Q: The target is a DUF3303 domain-containing protein from Alphaproteobacteria: MLFHVTHTHDYQTCMAHREEARNEFNDGFTKAAAANKVQILATYNNRGRHTRIWILEAPDYHAVDKALEPILKFGNYDIMPVSAM

The starting nanobody is: QVQLVESGGGLVQAGGSLRLSCAASGSITSINFMGWYRQAPGKQREVVATSGYGGSTYYADSVKGRFTISRDNDKNTVDLQMNNLKPEDTADYYCRALAQLEDGISLAYWGQGTQVTVSS

Backbone model:
């Protein structure tokens, strides 16, 4: 199944200039994704909205939810199932 | 354009070792992660090991303690040291990378694969 996942954060918690936090965020997600059979197909950023978008391939919603668990502390997430046109 | 090229596959006897290498080339700003996947005949492709930019690693349970992933962020390469190989490790091995392009978008890429055959 394909998923469109949005991560958003407050400007006060932005990781753009904090290397250790940025690495924890990115590596935490990629490791948990691998562990839960979630494949990251693409990423997009909107810096002014403090937003990252992932396009994911995963078996179900539960797999995506589990992959996000290590990074929940970094912001809010919207998990939207999508289909290819 | 980004290309991933694998090397190091071949035929080896059970208990032996191989080292796979993958090099990423093209217009790349950075690589978020690199990893190794495998597909045995008649089976689905599965993750073997991954390495994040910050140094975190993941290993499938079937390879823990036998395989070691390493990457060189300066050369955009990832290697897989495979020790104590078993016939069950026989598969096509594929490199995968999530690469950030100059426009800031990251996309996933696959290599063409390299065959590993472990004879009993």
């Amino acid at each position: 199944m394909l998923f469109h996942v949005t991560h958003t954060h407050d400007y006060q918690t932005c990781m753009a200039h904090r290397e250790e936090a940025r690495n924890e965020f990115n590596d935490g997600f990629t490791k948990a994704a691998a562990a839960n059979k979630v494949q990251i197909l693409a990423t997009y950023n909107n810096r002014g909205r403090h937003t990252r978008i992932w396009i994911l391939e995963a078996p179900d919603y539960h797999a995506v939810d589990k992959a996000l668990e290590p990074i929940l502390k970094f912001g809010n997430y919207d998990i939207m199932p999508v289909s290819a046109m | 354009q980004v290309q991933l090229v694998e090397s190091g596959g071949g035929l080896v006897q059970a208990g032996g070792s191989l080292r796979l290498s993958c090099a990423a080339s093209g217009s790349i700003t950075s690589i978020n992660f690199m990893g190794w996947y495998r597909q045995a005949p008649g089976k689905q492709r599965e993750v073997v090991a991954t390495s994040g930019y910050g140094g975190s690693t993941y290993y499938a349970d079937s390879v823990k303690g036998r395989f070691t992933i390493s990457r060189d962020n300066d050369k955009n390469t990832v290697d897989l040291q495979m020790n104590n190989l078993k016939p069950e490790d026989t598969a096509d091995y594929y490199c995968r990378a999530l690469a950030q392009l100059e426009d800031g978008i990251s996309l996933a890429y696959w290599g063409q694969g390299t065959q590993v055959t472990v004879s009993s």

Where do they meet?

A: Along a helical face of the target, from Asn23 to Ala35, and a strand, from Gln39 to Tyr44. The binder's CDR2 meets the helix and its CDR3 follows the strand. All structures and outcomes here are a model's predictions, plausible but untested. Numbering runs sequentially along each chain, and edits always name binder residues.

Q: p.Phe33Asn + p.Tyr58Trp + p.Ser106His: keep or toss?

A: Toss; predicted binding worsens sharply. Phe33 rests on target Thr30, Tyr58 covers target Ala34 and Ala35, and Ser106 hydrogen-bonds to target Thr43. The variant has no reliable pose, and no single edit can be blamed.

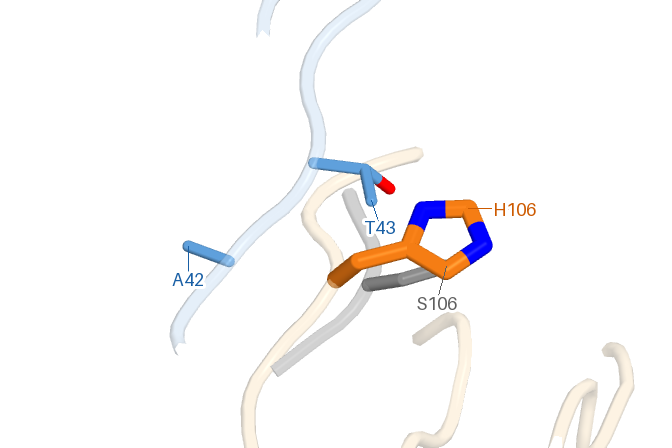
p.Ser106His overlaid on the parent's pose near target Ala42 and Thr43, with the old side chain gray, the new one orange and the target blue. Throughout, dashed lines are the polar contacts of just the one model drawn; only those that persist from model to model count as bonds in the text.

Q: Does p.Ser106Gly reduce predicted binding?

A: No, it increases it, and this variant becomes the parent. Glycine gives up serine's side-chain contacts with target Thr43 but keeps the backbone hydrogen bond. Binder Leu98 now packs against Thr43, perhaps because there is more room.

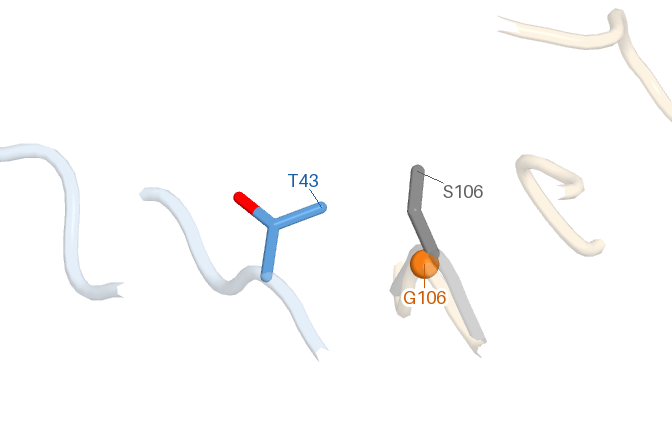
p.Ser106Gly beside target Thr43.

Q: Choose one label for p.Leu107Val: beneficial, detrimental or neutral.

A: Strongly detrimental in the model, with no dependable pose. Leu107 lies against target Ala42. Valine is also hydrophobic, but may be too short to reach such a small partner.

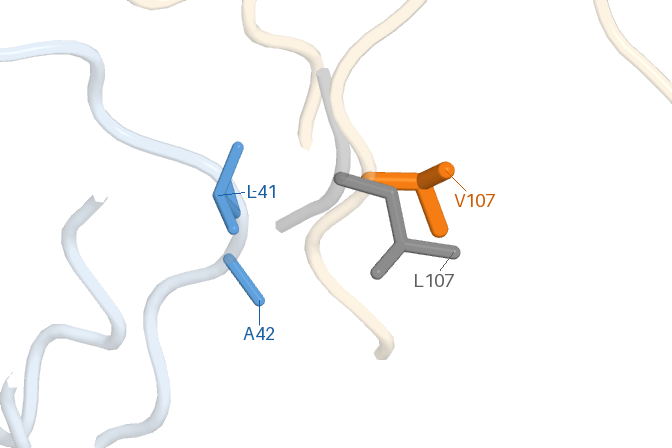
p.Leu107Val on the parent's pose, near target Leu41 and Ala42.

Q: Before I order p.Gly52Leu, does it hurt predicted binding?

A: Yes, badly. Gly52 only grazes target Asp27 and Thr30, and with leucine the model cannot place the binder confidently. A bulky side chain probably pushes CDR2 off the helix.

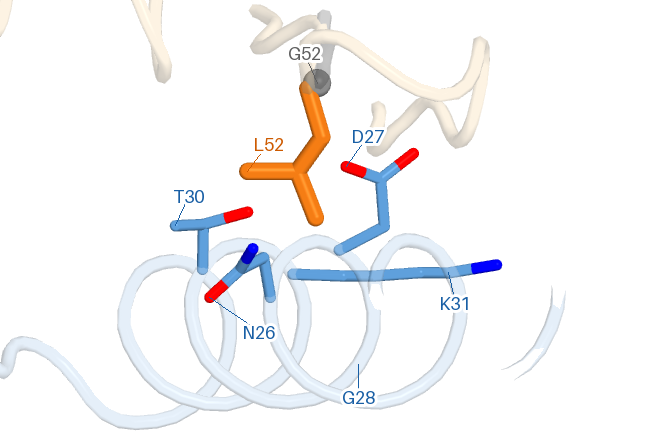
p.Gly52Leu on the parent's pose, near target Asp27, Thr30 and Lys31.

Q: Keep or toss p.Gly52Ser?

A: Toss; computed binding is far worse, again without a settled pose. Even small, polar serine fails beside target Asp27 and Thr30. There may be no room for a side chain, or the loop may need a backbone shape that favors glycine.

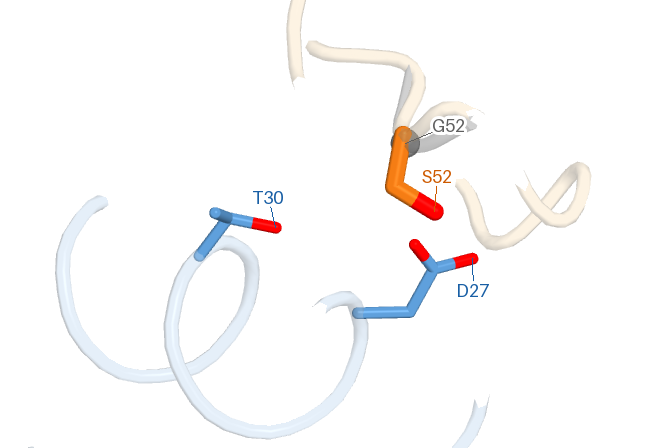
p.Gly52Ser on the parent's pose, near target Asp27 and Thr30.

Q: Is p.Arg96Ile expected to reduce binding?

A: Yes, greatly, and the pose becomes uncertain. Arg96 lies against target Gln39 and hydrogen-bonds to it and to the backbone of target Ile40. Isoleucine's shorter, nonpolar side chain cannot make those bonds, which likely explains the loss.

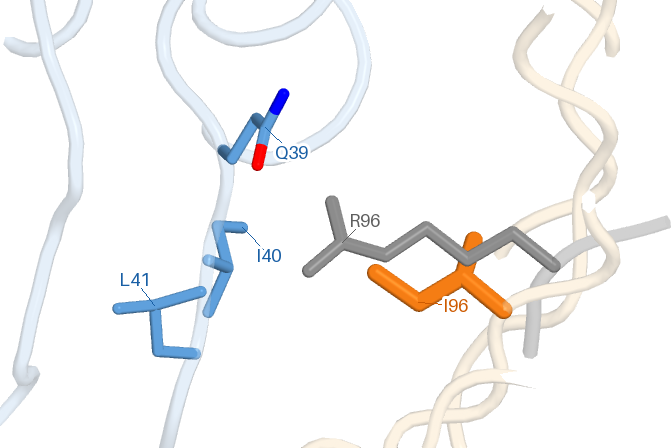
p.Arg96Ile with target Gln39, Ile40 and Leu41.

Q: Which label fits p.Ser56Gly: beneficial, detrimental or neutral?

A: Detrimental, by a wide predicted margin. Ser56 nestles against target Asp27, bonding through both backbone and side chain. Glycine removes a hydroxyl well suited to a carboxylate and may loosen the loop. No trustworthy pose remains.

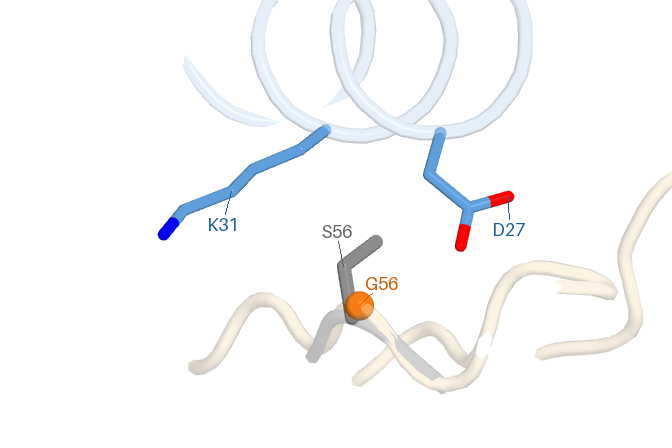
p.Ser56Gly with target Asp27 and Lys31.

Q: Before p.Gly52Leu + p.Gly54Ala goes on the order sheet, does it hurt?

A: Yes, predicted binding suffers heavily, with no clear pose. In the parent, Gly52 skims the helix and Gly54's backbone bonds to target Asp27. Leu52 does comparable damage alone, so this says little about Ala54.

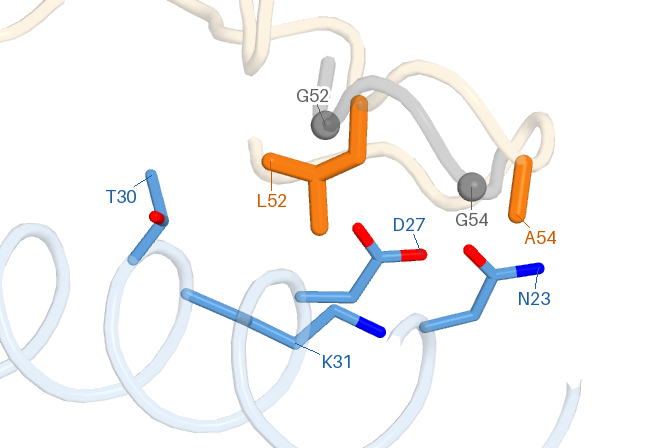
p.Gly52Leu + p.Gly54Ala with target Asn23, Asp27, Thr30 and Lys31.

Q: p.Asn32Thr + p.Phe33Trp + p.Gly52Ala: keep or toss?

A: Toss; modelled binding falls steeply and no convincing pose emerges. Asn32 has no lasting target contact, while Phe33 leans on target Thr30 and Ile40. Losing Gly52 is a suspect, given the other variants there, but the larger tryptophan could also crowd the interface.

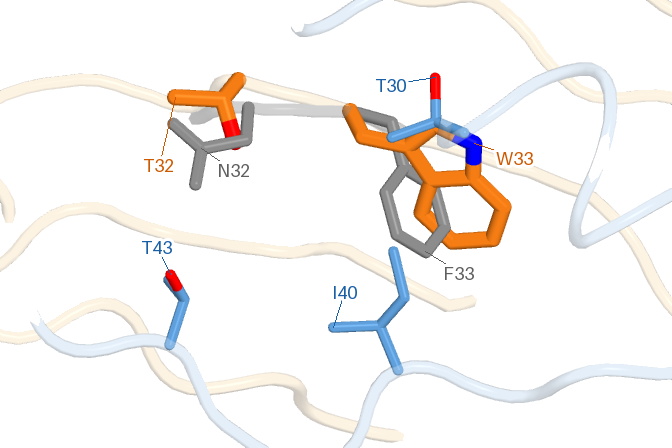
p.Phe33Trp + p.Asn32Thr on the parent's pose, near target Thr30, Ile40 and Thr43.

Q: Does p.Tyr53Lys reduce predicted binding?

A: Yes, severely, leaving the pose unresolved. Tyr53 bonds to target Asp27 through its backbone, which lysine could also do, so the contacts don't explain this. Placing a positive charge near an aspartate is no guarantee of improvement.

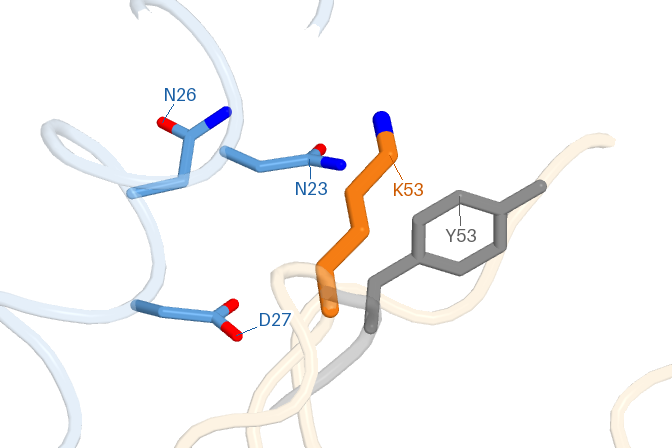
p.Tyr53Lys on the parent's pose, near target Asn23, Asn26 and Asp27.

Q: Beneficial, detrimental or neutral: p.Gly52Ile + p.Ser56Asn?

A: Highly detrimental, the model predicts, with no firm pose. Isoleucine adds bulk where Gly52 skirts the helix, and asparagine replaces the serine hydroxyl that bonds to target Asp27. Either could be responsible.

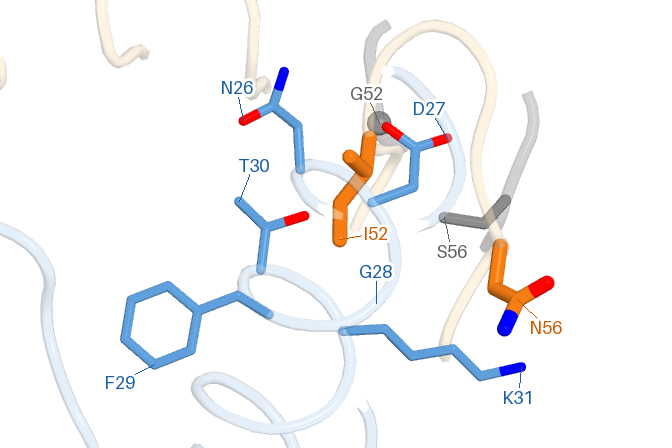
p.Gly52Ile + p.Ser56Asn on the parent's pose, near target Asp27, Thr30 and Lys31.

Q: If I order p.Tyr58Phe + p.Ile105Tyr, should I expect binding to suffer?

A: Yes, a large drop is predicted, and the pose is lost. Tyr58, over target Ala34 and Ala35, sheds only its hydroxyl. Ile105, against target Tyr44, becomes a much larger aromatic residue. Crowding there is plausible, but the two effects can't be separated.

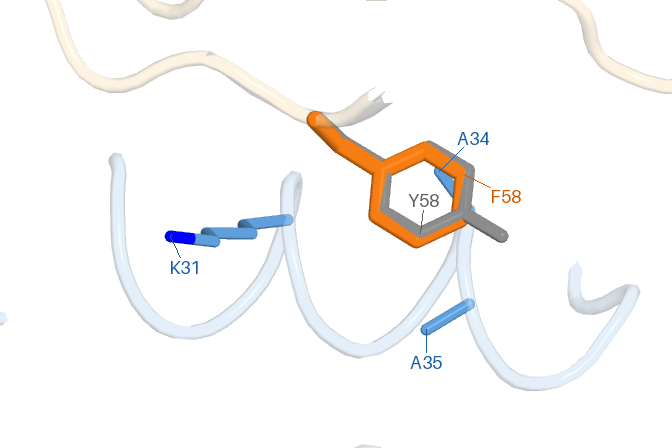
p.Tyr58Phe on the parent's pose, near target Lys31, Ala34 and Ala35.

Q: Keep or toss p.Gly54Ala + p.Ile105Val?

A: Keep; predicted binding improves, making this the new parent. Ala54 preserves the backbone bond to target Asp27 and adds packing against target Asn23. The smaller Val105 still reaches target Tyr44. Alanine's methyl may fill a small gap, though either edit could supply the gain.

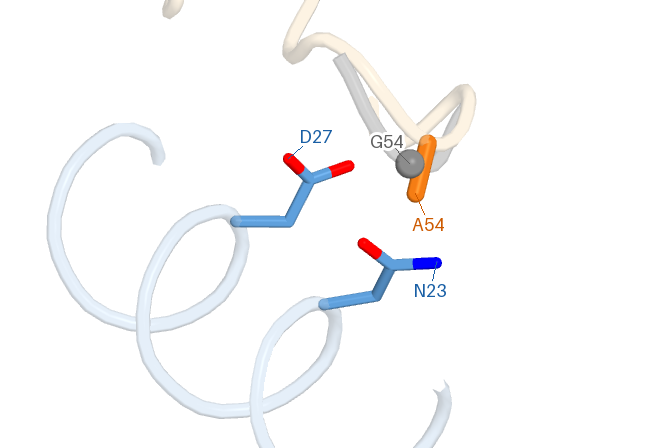
p.Gly54Ala with target Asn23 and Asp27.

Q: Does p.Asn32Gln + p.Phe33Glu + p.Gly106Ser reduce computed binding?

A: No, it increases it, so all three edits carry forward. Asn32 brushes target Asn26 and Thr30, whereas Gln32 makes no steady contact. Glu33 packs against target Thr30 as phenylalanine does, so a ring isn't essential. The restored Ser106 keeps the backbone bond to target Thr43, while binder Leu98 loses its contact with that residue. These contacts don't account for the improvement.

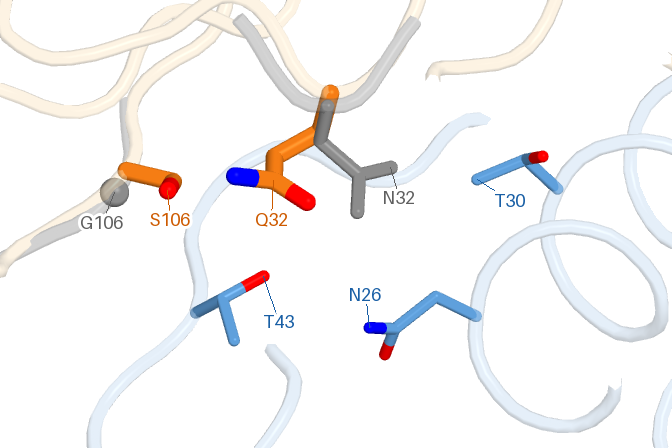
p.Gly106Ser + p.Asn32Gln with target Asn26, Thr30 and Thr43.

Q: Give p.Ser56Lys + p.Ser106Asp + p.Ala108Leu a label: beneficial, detrimental or neutral.

A: Very detrimental in the prediction, with no credible pose. Lysine removes Ser56's hydroxyl from target Asp27. Ser106 and Ala108 pair backbone to backbone with target Thr43 and Leu41, and added charge or bulk might disturb that pairing. The cause isn't isolated.

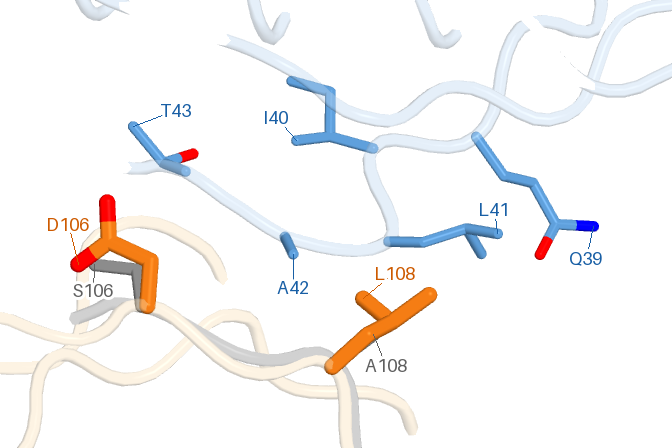
p.Ser106Asp + p.Ala108Leu on the parent's pose, near target Leu41, Ala42 and Thr43.

Q: Before I order p.Gly52Arg + p.Leu98Ile + p.Ser106Asp, does it hurt?

A: Yes, expected binding is much weaker and the binder finds no secure placement. Arginine puts a long side chain where Gly52 passes the helix, isoleucine reshapes Leu98's contact with target Ile40, and aspartate brings charge beside target Thr43. Any of them could contribute.

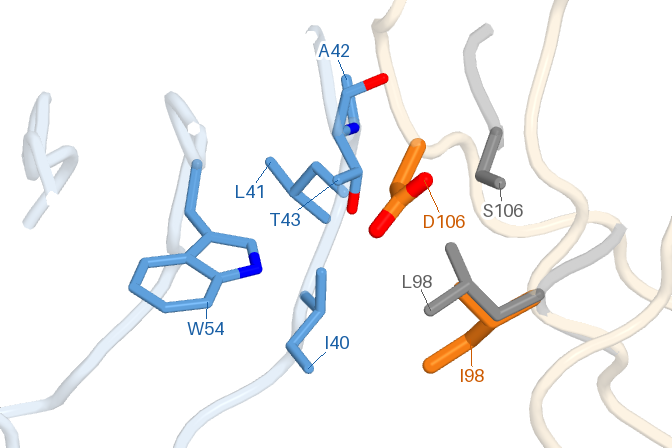
p.Ser106Asp + p.Leu98Ile on the parent's pose, near target Ile40, Leu41 and Thr43.

Q: Which design comes out best overall?

A: The one carrying p.Asn32Gln + p.Phe33Glu + p.Gly54Ala + p.Ile105Val, with position 106 back at serine. Its predicted binding is far better than the starting design's, with moderate confidence in the interface.

Its sequence is: QVQLVESGGGLVQAGGSLRLSCAASGSITSIQEMGWYRQAPGKQREVVATSGYAGSTYYADSVKGRFTISRDNDKNTVDLQMNNLKPEDTADYYCRALAQLEDGVSLAYWGQGTQVTVSS

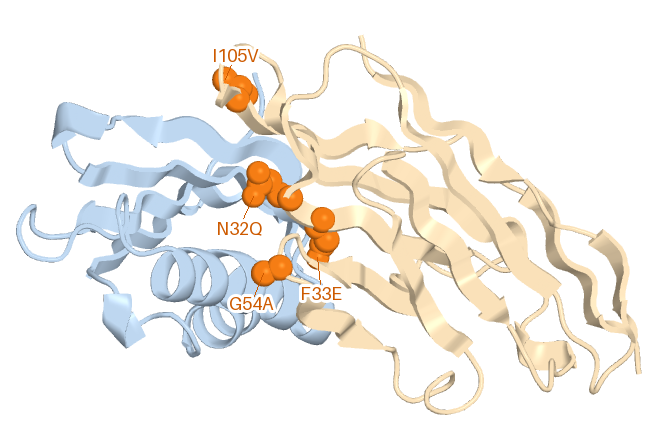
The final complex, with the target pale blue, the binder pale orange and side chains that differ from the start as orange spheres.

Q: What does this target want from a binder?

A: On the helix, the predictions favor a close-fitting CDR2 whose backbone, from 53 to 56, hydrogen-bonds to target Asp27. They favor glycine at 52, tyrosine at 53 and serine at 56. Alanine fits at 54 against target Asn23, Tyr58 covers target Ala34 and Ala35, and Glu33 can rest on target Thr30.

On the strand, they favor backbone pairing from small residues: glycine or serine at 106 and alanine at 108. Arg96 bonds to the backbone of target Ile40, while aliphatic Leu98, Val105 and Leu107 pack against target Ile40, Tyr44 and Ala42, respectively.

They argue against adding a side chain at 52, putting lysine at 53, removing the hydroxyl at 56, making 96 nonpolar or shortening 107. Bulk or charge at 105, 106 and 108 also looks risky, though that evidence comes only from combined edits.